# Binding a strand edge on a MORN repeat protein

The edge of a β-sheet offers backbone hydrogen bonds that water can also supply. A partner must replace those bonds while accommodating the aromatic, aliphatic and charged side chains around them. Here that problem falls to a 65-residue minibinder, and the target is a MORN repeat protein from Flavobacterium branchiophilum. All structures and outcomes below are computed predictions, not laboratory measurements.

Target sequence: MVQKQKEGLWVEYDTLDVVYKTIGKYQQNNQIGTWKYYRNNKLIRKEKYYKDTCKTKFYHPNGKLQKKGYTTFEVKDHLNHWYYFGKWQYYDKNRHYLHSKYYYKGKPSDSAFTDYQENEMRFSTH

Starting binder: MHYELPVRTVDERGVVEPGTVILRNATEEEVERVIDDLRRDLAGEPDVEIEPVPLTDDELPPALR

Predicted starting complex, target first:
């Protein structure tokens, strides 16, 4: 049995109740470049993959930036397990900065761990 | 019904690359609309062949959301 590797352009639509669209690229089963996620034709999340990191932005329903930071994923049992790491910046619906949160392996931390959190970030590949 | 639409794309260098479109819970009308959109958006040639392949639930990849 030959398993097909995911390669090139990848688009998903789900049109049952709420229309979801996801678009991006794969290379050898790995997500690469920019990935965009839509709900009812509105962008809700954007990811940009760099080697071992992914820069991630989420958007309010009105289209303005909600939060941004870095994420990583681990592939276990053919599923991506996403978690936040490092500094995450949060914005209100008028694009005013609210606050930051710092994450270590998906768990919030206080500012005392900022530099260690960034140095301890981990990624897995597919 | 679920479908896989294998497609061909052309990058900035003119290199032909494979592509995959997954349609979940689509009607025949929605499949036809997506195919028309893909022919318009992906190819410089309007007669690119796209044949939908039905998928069962077991054949679906995990959803990316």
């Amino acid at each position: 049995m030959v398993q097909k590797q995911k390669e090139g352009l990848w688009v998903e639509y789900d049109t049952l109740d709420v229309v979801y669209k996801t678009i991006g690229k794969y290379q050898q089963n790995n997500q690469i470049g920019t990935w965009k996620y839509y709900r009812n034709n509105k962008l809700i999340r954007k990811e940009k993959y760099y080697k071992d990191t992914c820069k991630t932005k989420f958007y309010h329903p009105n289209g303005k930036l909600q939060k941004k930071g870095y994420t990583t994923f681990e592939v276990k049992d053919h599923l991506n397990h996403w978690y936040y790491f490092g500094k995450w910046q949060y914005y209100d619906k008028n694009r005013h900065y609210l606050h930051s949160k710092y994450y270590y392996k998906g768990k919030p931390s206080d500012s005392a761990f900022t530099d260690y959190q960034e140095n301890e970030m981990r990624f897995s590949t597919h | 019904m679920h479908y896989e639409l294998p497609v061909r794309t052309v990058d900035e260098r003119g290199v032909v690359e494979p592509g995959t479109v997954i349609l979940r819970n689509a009607t025949e009308e929605e499949v036809e609309r997506v195919i028309d959109d893909l022919r318009r958006d992906l190819a410089g040639e309007p007669d690119v062949e796209i044949e939908p392949v039905p998928l069962t639930d077991d054949e679906l990849p995990p959803a990316l959301r």

In the starting model, the binder's strand 2 pairs with the target's backbone from L9 to T15. Helix 1 lies against target Y13 and T15, and the C-terminal loop, or tail, places binder L64 among target E12, T22, Y26 and W35. Each step makes substitutions in the incumbent, the best binder so far, and is compared with it.

## Strand 2 and the tail

Step 1 makes L23→M and N25→M in strand 2, and the pair is predicted to be harmless, though no better. M23 rests on target Y13 as leucine does. M25 gives up the hydrogen bond to target D14 but keeps the backbone bond to T15 and the packing against L16, which may matter more. The incumbent stays.

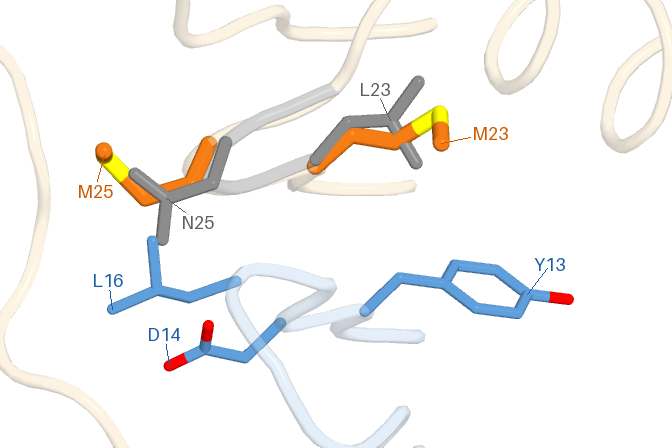
N25→M and L23→M near target Y13, D14 and L16, with old side chains gray, new ones orange and target residues blue, as in every close-up. Each close-up shows one of several predicted models, with close polar atoms joined by dashes; the text goes by what most predictions agree on, which may be fewer bonds.

Step 2 combines G19→S in strand 2 with L64→P in the tail, and computed binding goes down. Serine packs more fully on target L9. Proline, which has no backbone NH, reaches target W10 and keeps T22 and W35, but loses Y26 and the backbone bonds to E12 and T22. Contacts also shift along the strand and helix, so the cause is uncertain. Neither substitution is kept.

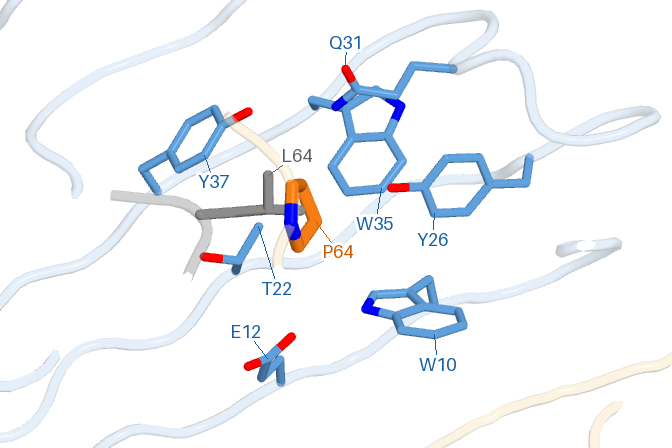
L64→P with target W10, E12, T22, Y26, Q31, W35 and Y37.

With T9→S in strand 1 and V21→Y in strand 2, step 3 ranks far worse and is dropped. The prediction finds no reliable placement for the binder. In the incumbent, T9 touches target L9 and V21 fits against V11 and Y13. A tyrosine ring may be too large there, although the serine could contribute.

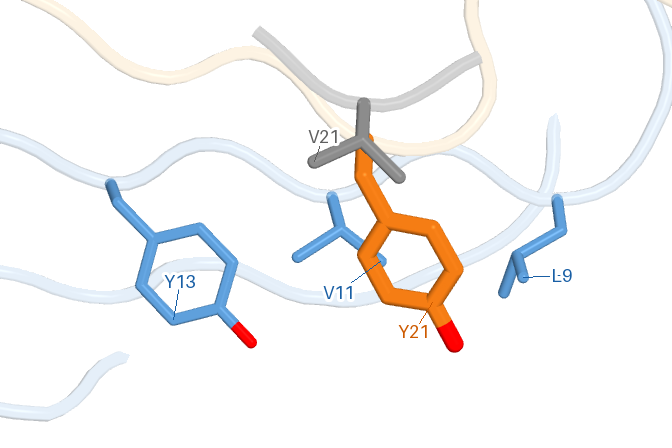
V21→Y laid onto the earlier pose, with target L9, V11 and Y13.

Step 4, R24→K in strand 2 with L64→Y in the tail, is predicted to weaken binding severely and is set aside. No dependable complex emerges. Lysine retains the charge but may not reproduce arginine's salt bridge to target E12 and packing on D14, while tyrosine may crowd the leucine's site.

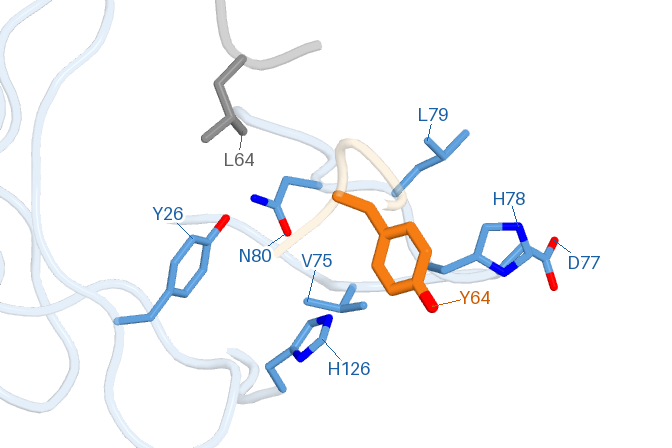
L64→Y laid onto the earlier pose, with target Y26, V75, D77, H78, L79, N80 and H126.

In step 5, R24→A accompanies R65→L at the tail's tip, and predicted affinity is much lower. The binder's position is again unresolved. Alanine cannot form the salt bridge to target E12, whereas R65 bonds to target R45 through backbone atoms that leucine also has. This points toward position 24 without isolating it. Both arginines stay.

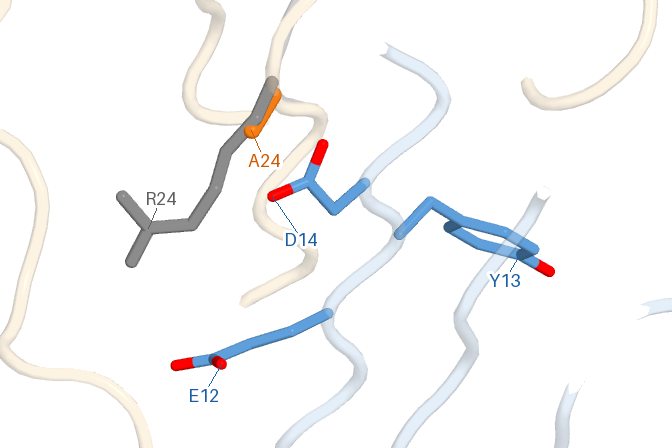
R24→A with target E12, Y13 and D14.

## Helix 1 and the neighboring strand

Step 6 introduces E30→F in helix 1 and G44→D in a loop, and computed binding goes up. The glutamate's hydrogen bond to target T15 gives way to a ring packed against Y13, T15 and V19. Covering this largely nonpolar patch plausibly explains the gain, since position 44 has no lasting target contact, but the substitutions are not tested separately. Although binder L64 loses its backbone bonds to target E12 and T22, this design becomes the incumbent.

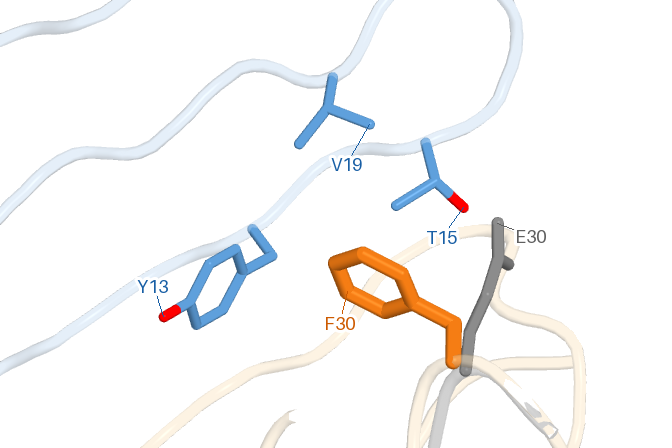
E30→F with target Y13, T15 and V19.

Step 7 pairs N25→D in strand 2 with P62→L in the tail and ranks worse. Asparagine hydrogen-bonds to target D14, but aspartate puts a negative charge beside that acid. Because uncharged methionine is tolerated in step 1, repulsion is a likelier explanation than the missing bond. Position 62 only grazes the target either way, though binder L64 also slips off target E12. The incumbent stands.

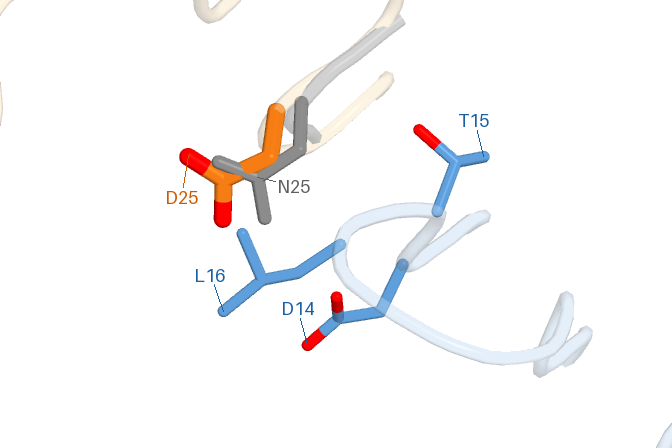
N25→D with target D14, T15 and L16.

Step 8 makes V21→I and I22→Q in strand 2, plus F30→I, and is predicted to be very harmful. With no trustworthy pose, only the incumbent's contacts offer clues. Glutamine is more polar than the isoleucine lying on target W10 and E12, and the other substitutions reshape the packing around target Y13. All are discarded.

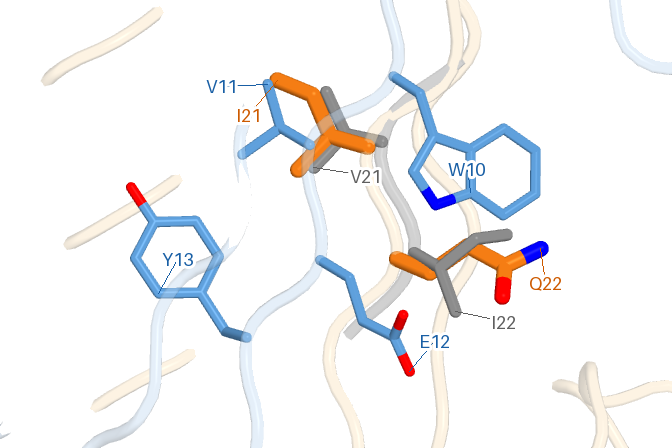
I22→Q and V21→I with target W10, V11, E12 and Y13.

For step 9, V21→A and L23→V in strand 2, predicted affinity is lower. V23 still meets target Y13, but A21 leaves that ring and hardly reaches V11. Binder P61 also loses target W10, while L64 regains its backbone bonds. Together with step 3, this suggests that position 21 suits a medium-sized side chain. The incumbent is unchanged.

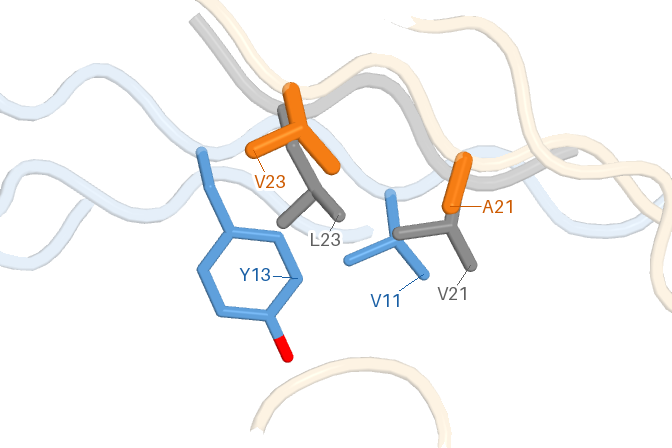
V21→A and L23→V with target V11 and Y13.

Step 10 tries L23→A and N25→S, which are predicted to weaken binding and are not retained. Alanine only brushes target Y13. Serine keeps the backbone bond to T15 but loses D14 and L16, and binder P61 again leaves target W10. The methionines of step 1 preserve packing on Y13 and L16, so these shorter side chains probably cover too little surface.

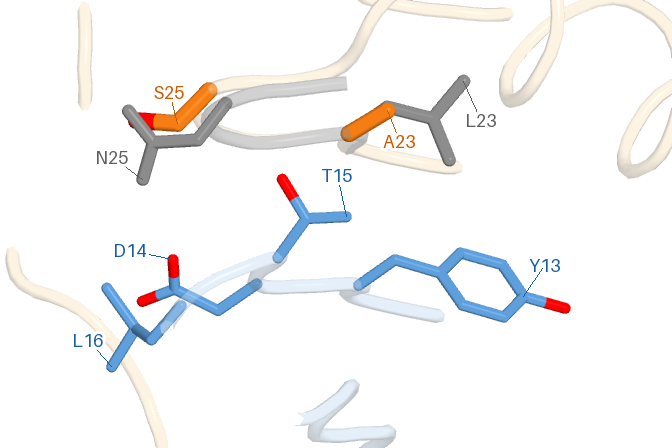
N25→S and L23→A with target Y13, D14, T15 and L16.

## The tail and strand 3

Step 11, D47→E in strand 3 with A63→P in the tail, leaves computed binding about level, so the incumbent remains. Binder position 47 makes no consistent target contact, and proline drops alanine's faint touch on target E12. Binder R65 gains a salt bridge to the target's E47 and packing on W82, perhaps offset by approaching the like-charged R45.

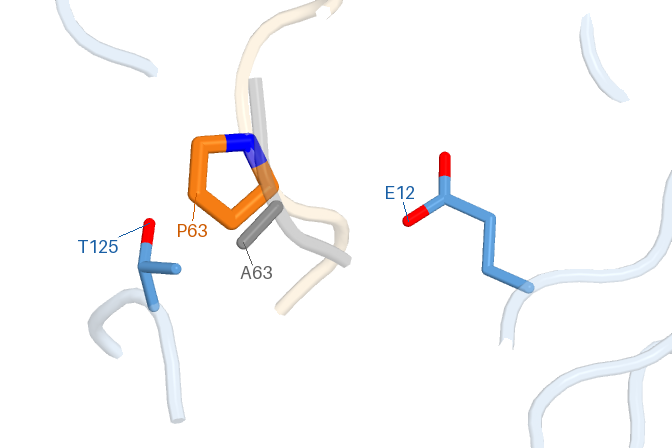
A63→P with target E12 and T125.

Step 12 places A63→P beside L64→P; this is predicted to be harmless but is not adopted. P64 packs on target E12, T22 and W35 just as leucine does, and the tail adds backbone bonds to target K6 and Y37. Unlike the incumbent of step 2, this one already lacks the backbone bonds at position 64, so proline may have less to lose.

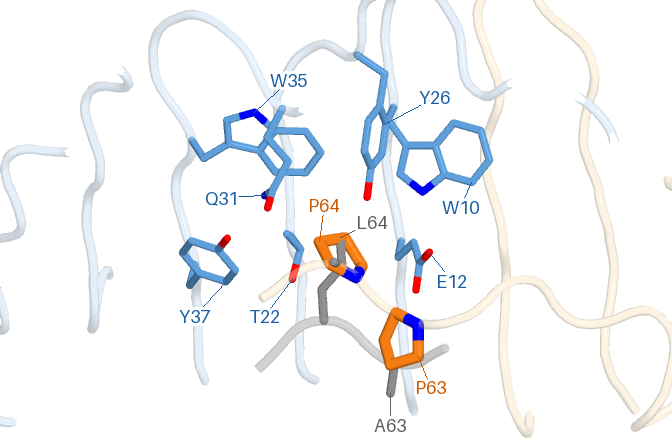
L64→P and A63→P with target W10, E12, T22, Y26, Q31, W35 and Y37.

With I22→Y in strand 2 and A63→L in the tail, step 13 ranks worse. Tyrosine keeps the strand pairing and the contact with target W10 but not with E12, and binder R24 loses its salt bridge to E12. L63 merely skims the target. The larger ring may disturb that charge pair, and the incumbent holds.

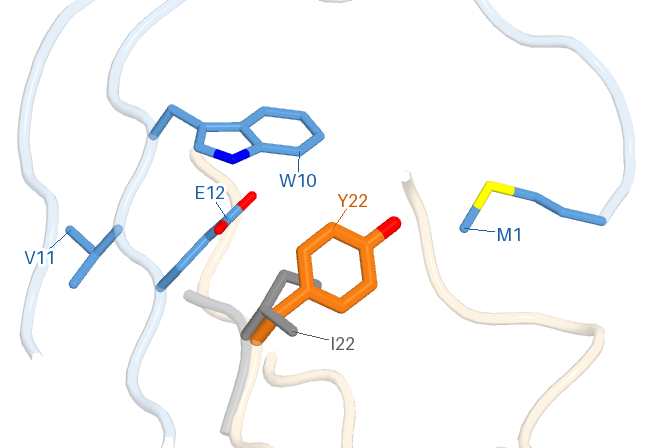
I22→Y with target M1, W10, V11 and E12.

Step 14 makes V53→I in strand 3 and L64→T in the tail, and is predicted to strengthen binding. Threonine still packs on target T22 and W35, adds hydrogen bonds to E12 and Y26, and restores a backbone bond to E12. A small hydroxyl-bearing side chain appears to suit this partly polar site, though I53, which has no steady target contact, could help indirectly. Both substitutions enter the incumbent.

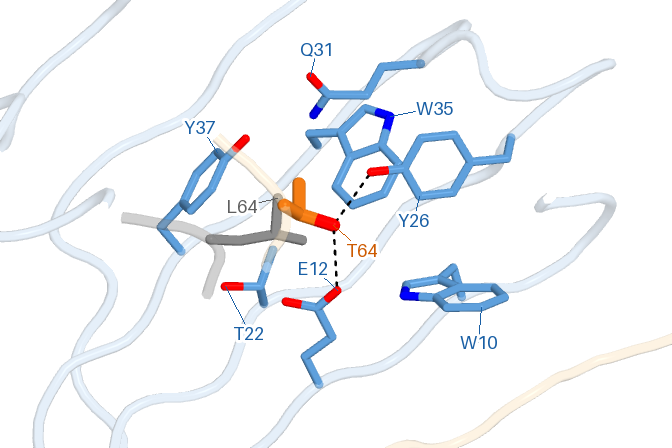
L64→T with target W10, E12, T22, Y26, Q31, W35 and Y37.

Step 15 combines D47→E and P52→V in strand 3 with A63→P, and is predicted to be helpful, giving a new incumbent. The contacts do not explain why. Neither strand position engages the target, and P63 only grazes E12. Binder P18 gains packing on target E7 while P62 loses its bond to K6. Step 11 makes the same substitutions without P52→V to little effect, but on a different incumbent, so valine cannot take sole credit.

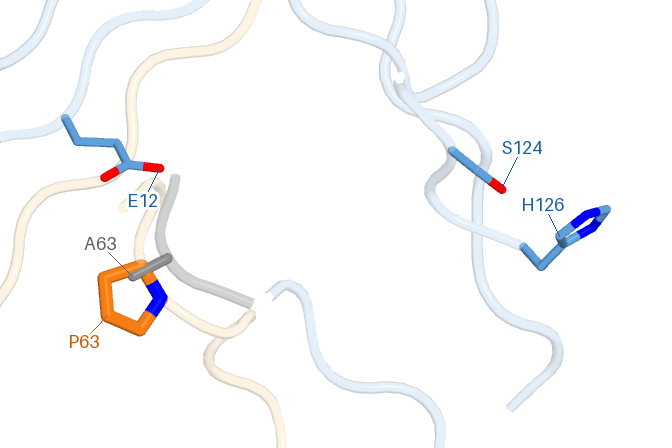
A63→P with target E12, S124 and H126.

## The paired strand and the helix face

In step 16, I22→P and R24→M in strand 2 join F30→K, and computed binding goes down sharply. No credible pose remains. Proline lacks the NH used in strand pairing, methionine cannot form a salt bridge with target E12, and lysine brings charge to the Y13 and V19 patch. Any of these could be responsible, and none is kept.

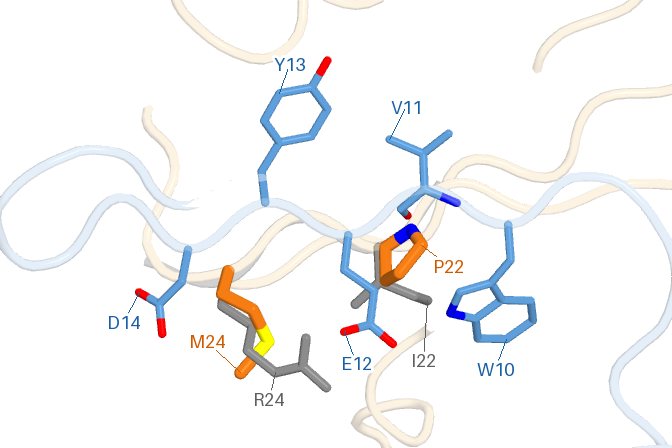
R24→M and I22→P laid onto the earlier pose, with target W10, V11, E12, Y13 and D14.

Step 17 makes D37→E and L42→F in helix 1, and predicted affinity is essentially unchanged. Neither original residue holds a target contact, whereas E37 hydrogen-bonds to target Y13 and F42 packs on L9. Binder E17 gains a salt bridge to target K4 as P18 leaves E7. Added contacts need not improve a design, and the incumbent stays.

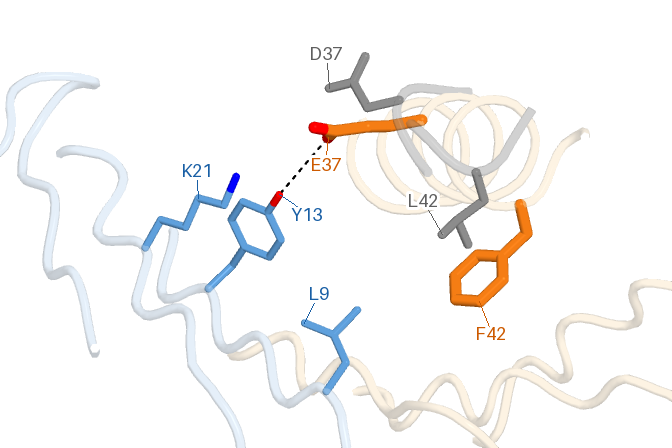
D37→E and L42→F with target L9, Y13 and K21.

## What this target asks of a binder

The best design is that of step 15, carrying E30→F, G44→D, D47→E, P52→V, V53→I, A63→P and L64→T. It ranks far better than the start, with a confidently predicted interface.

Final binder: MHYELPVRTVDERGVVEPGTVILRNATEEFVERVIDDLRRDLADEPEVEIEVIPLTDDELPPPTR

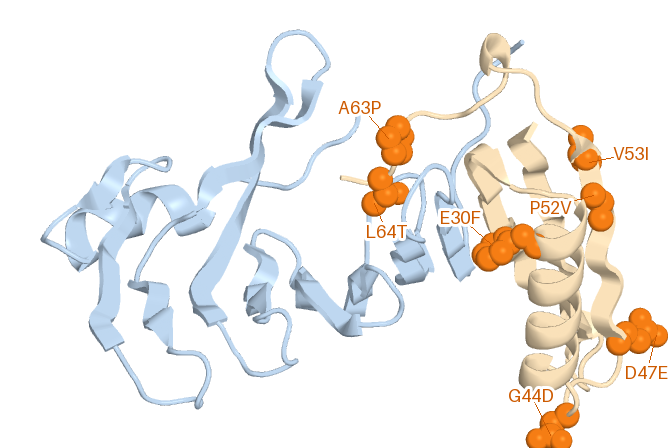
The final complex, with the target pale blue, the binder pale orange and side chains that differ from the start as orange spheres.

Because substitutions come in groups, preferences at single positions are inferences. The predictions favor a continuous strand pairing through binder P18, T20, I22 and R24. Along it, they favor valine at 21 against target V11 and Y13, isoleucine at 22 on W10, and arginine at 24 for E12. Position 23 needs enough nonpolar bulk to reach target Y13, and position 25 an uncharged side chain that reaches L16.

Beyond the strand, the predictions favor phenylalanine at binder position 30 over target Y13, T15 and V19, and threonine at 64 bonding to E12 and Y26 beside W35. They argue against large rings at 21, 22 or 64, proline within the paired segment, very short side chains at 21, 23 or 25, a negative charge beside target D14, and giving up the arginine that meets target E12.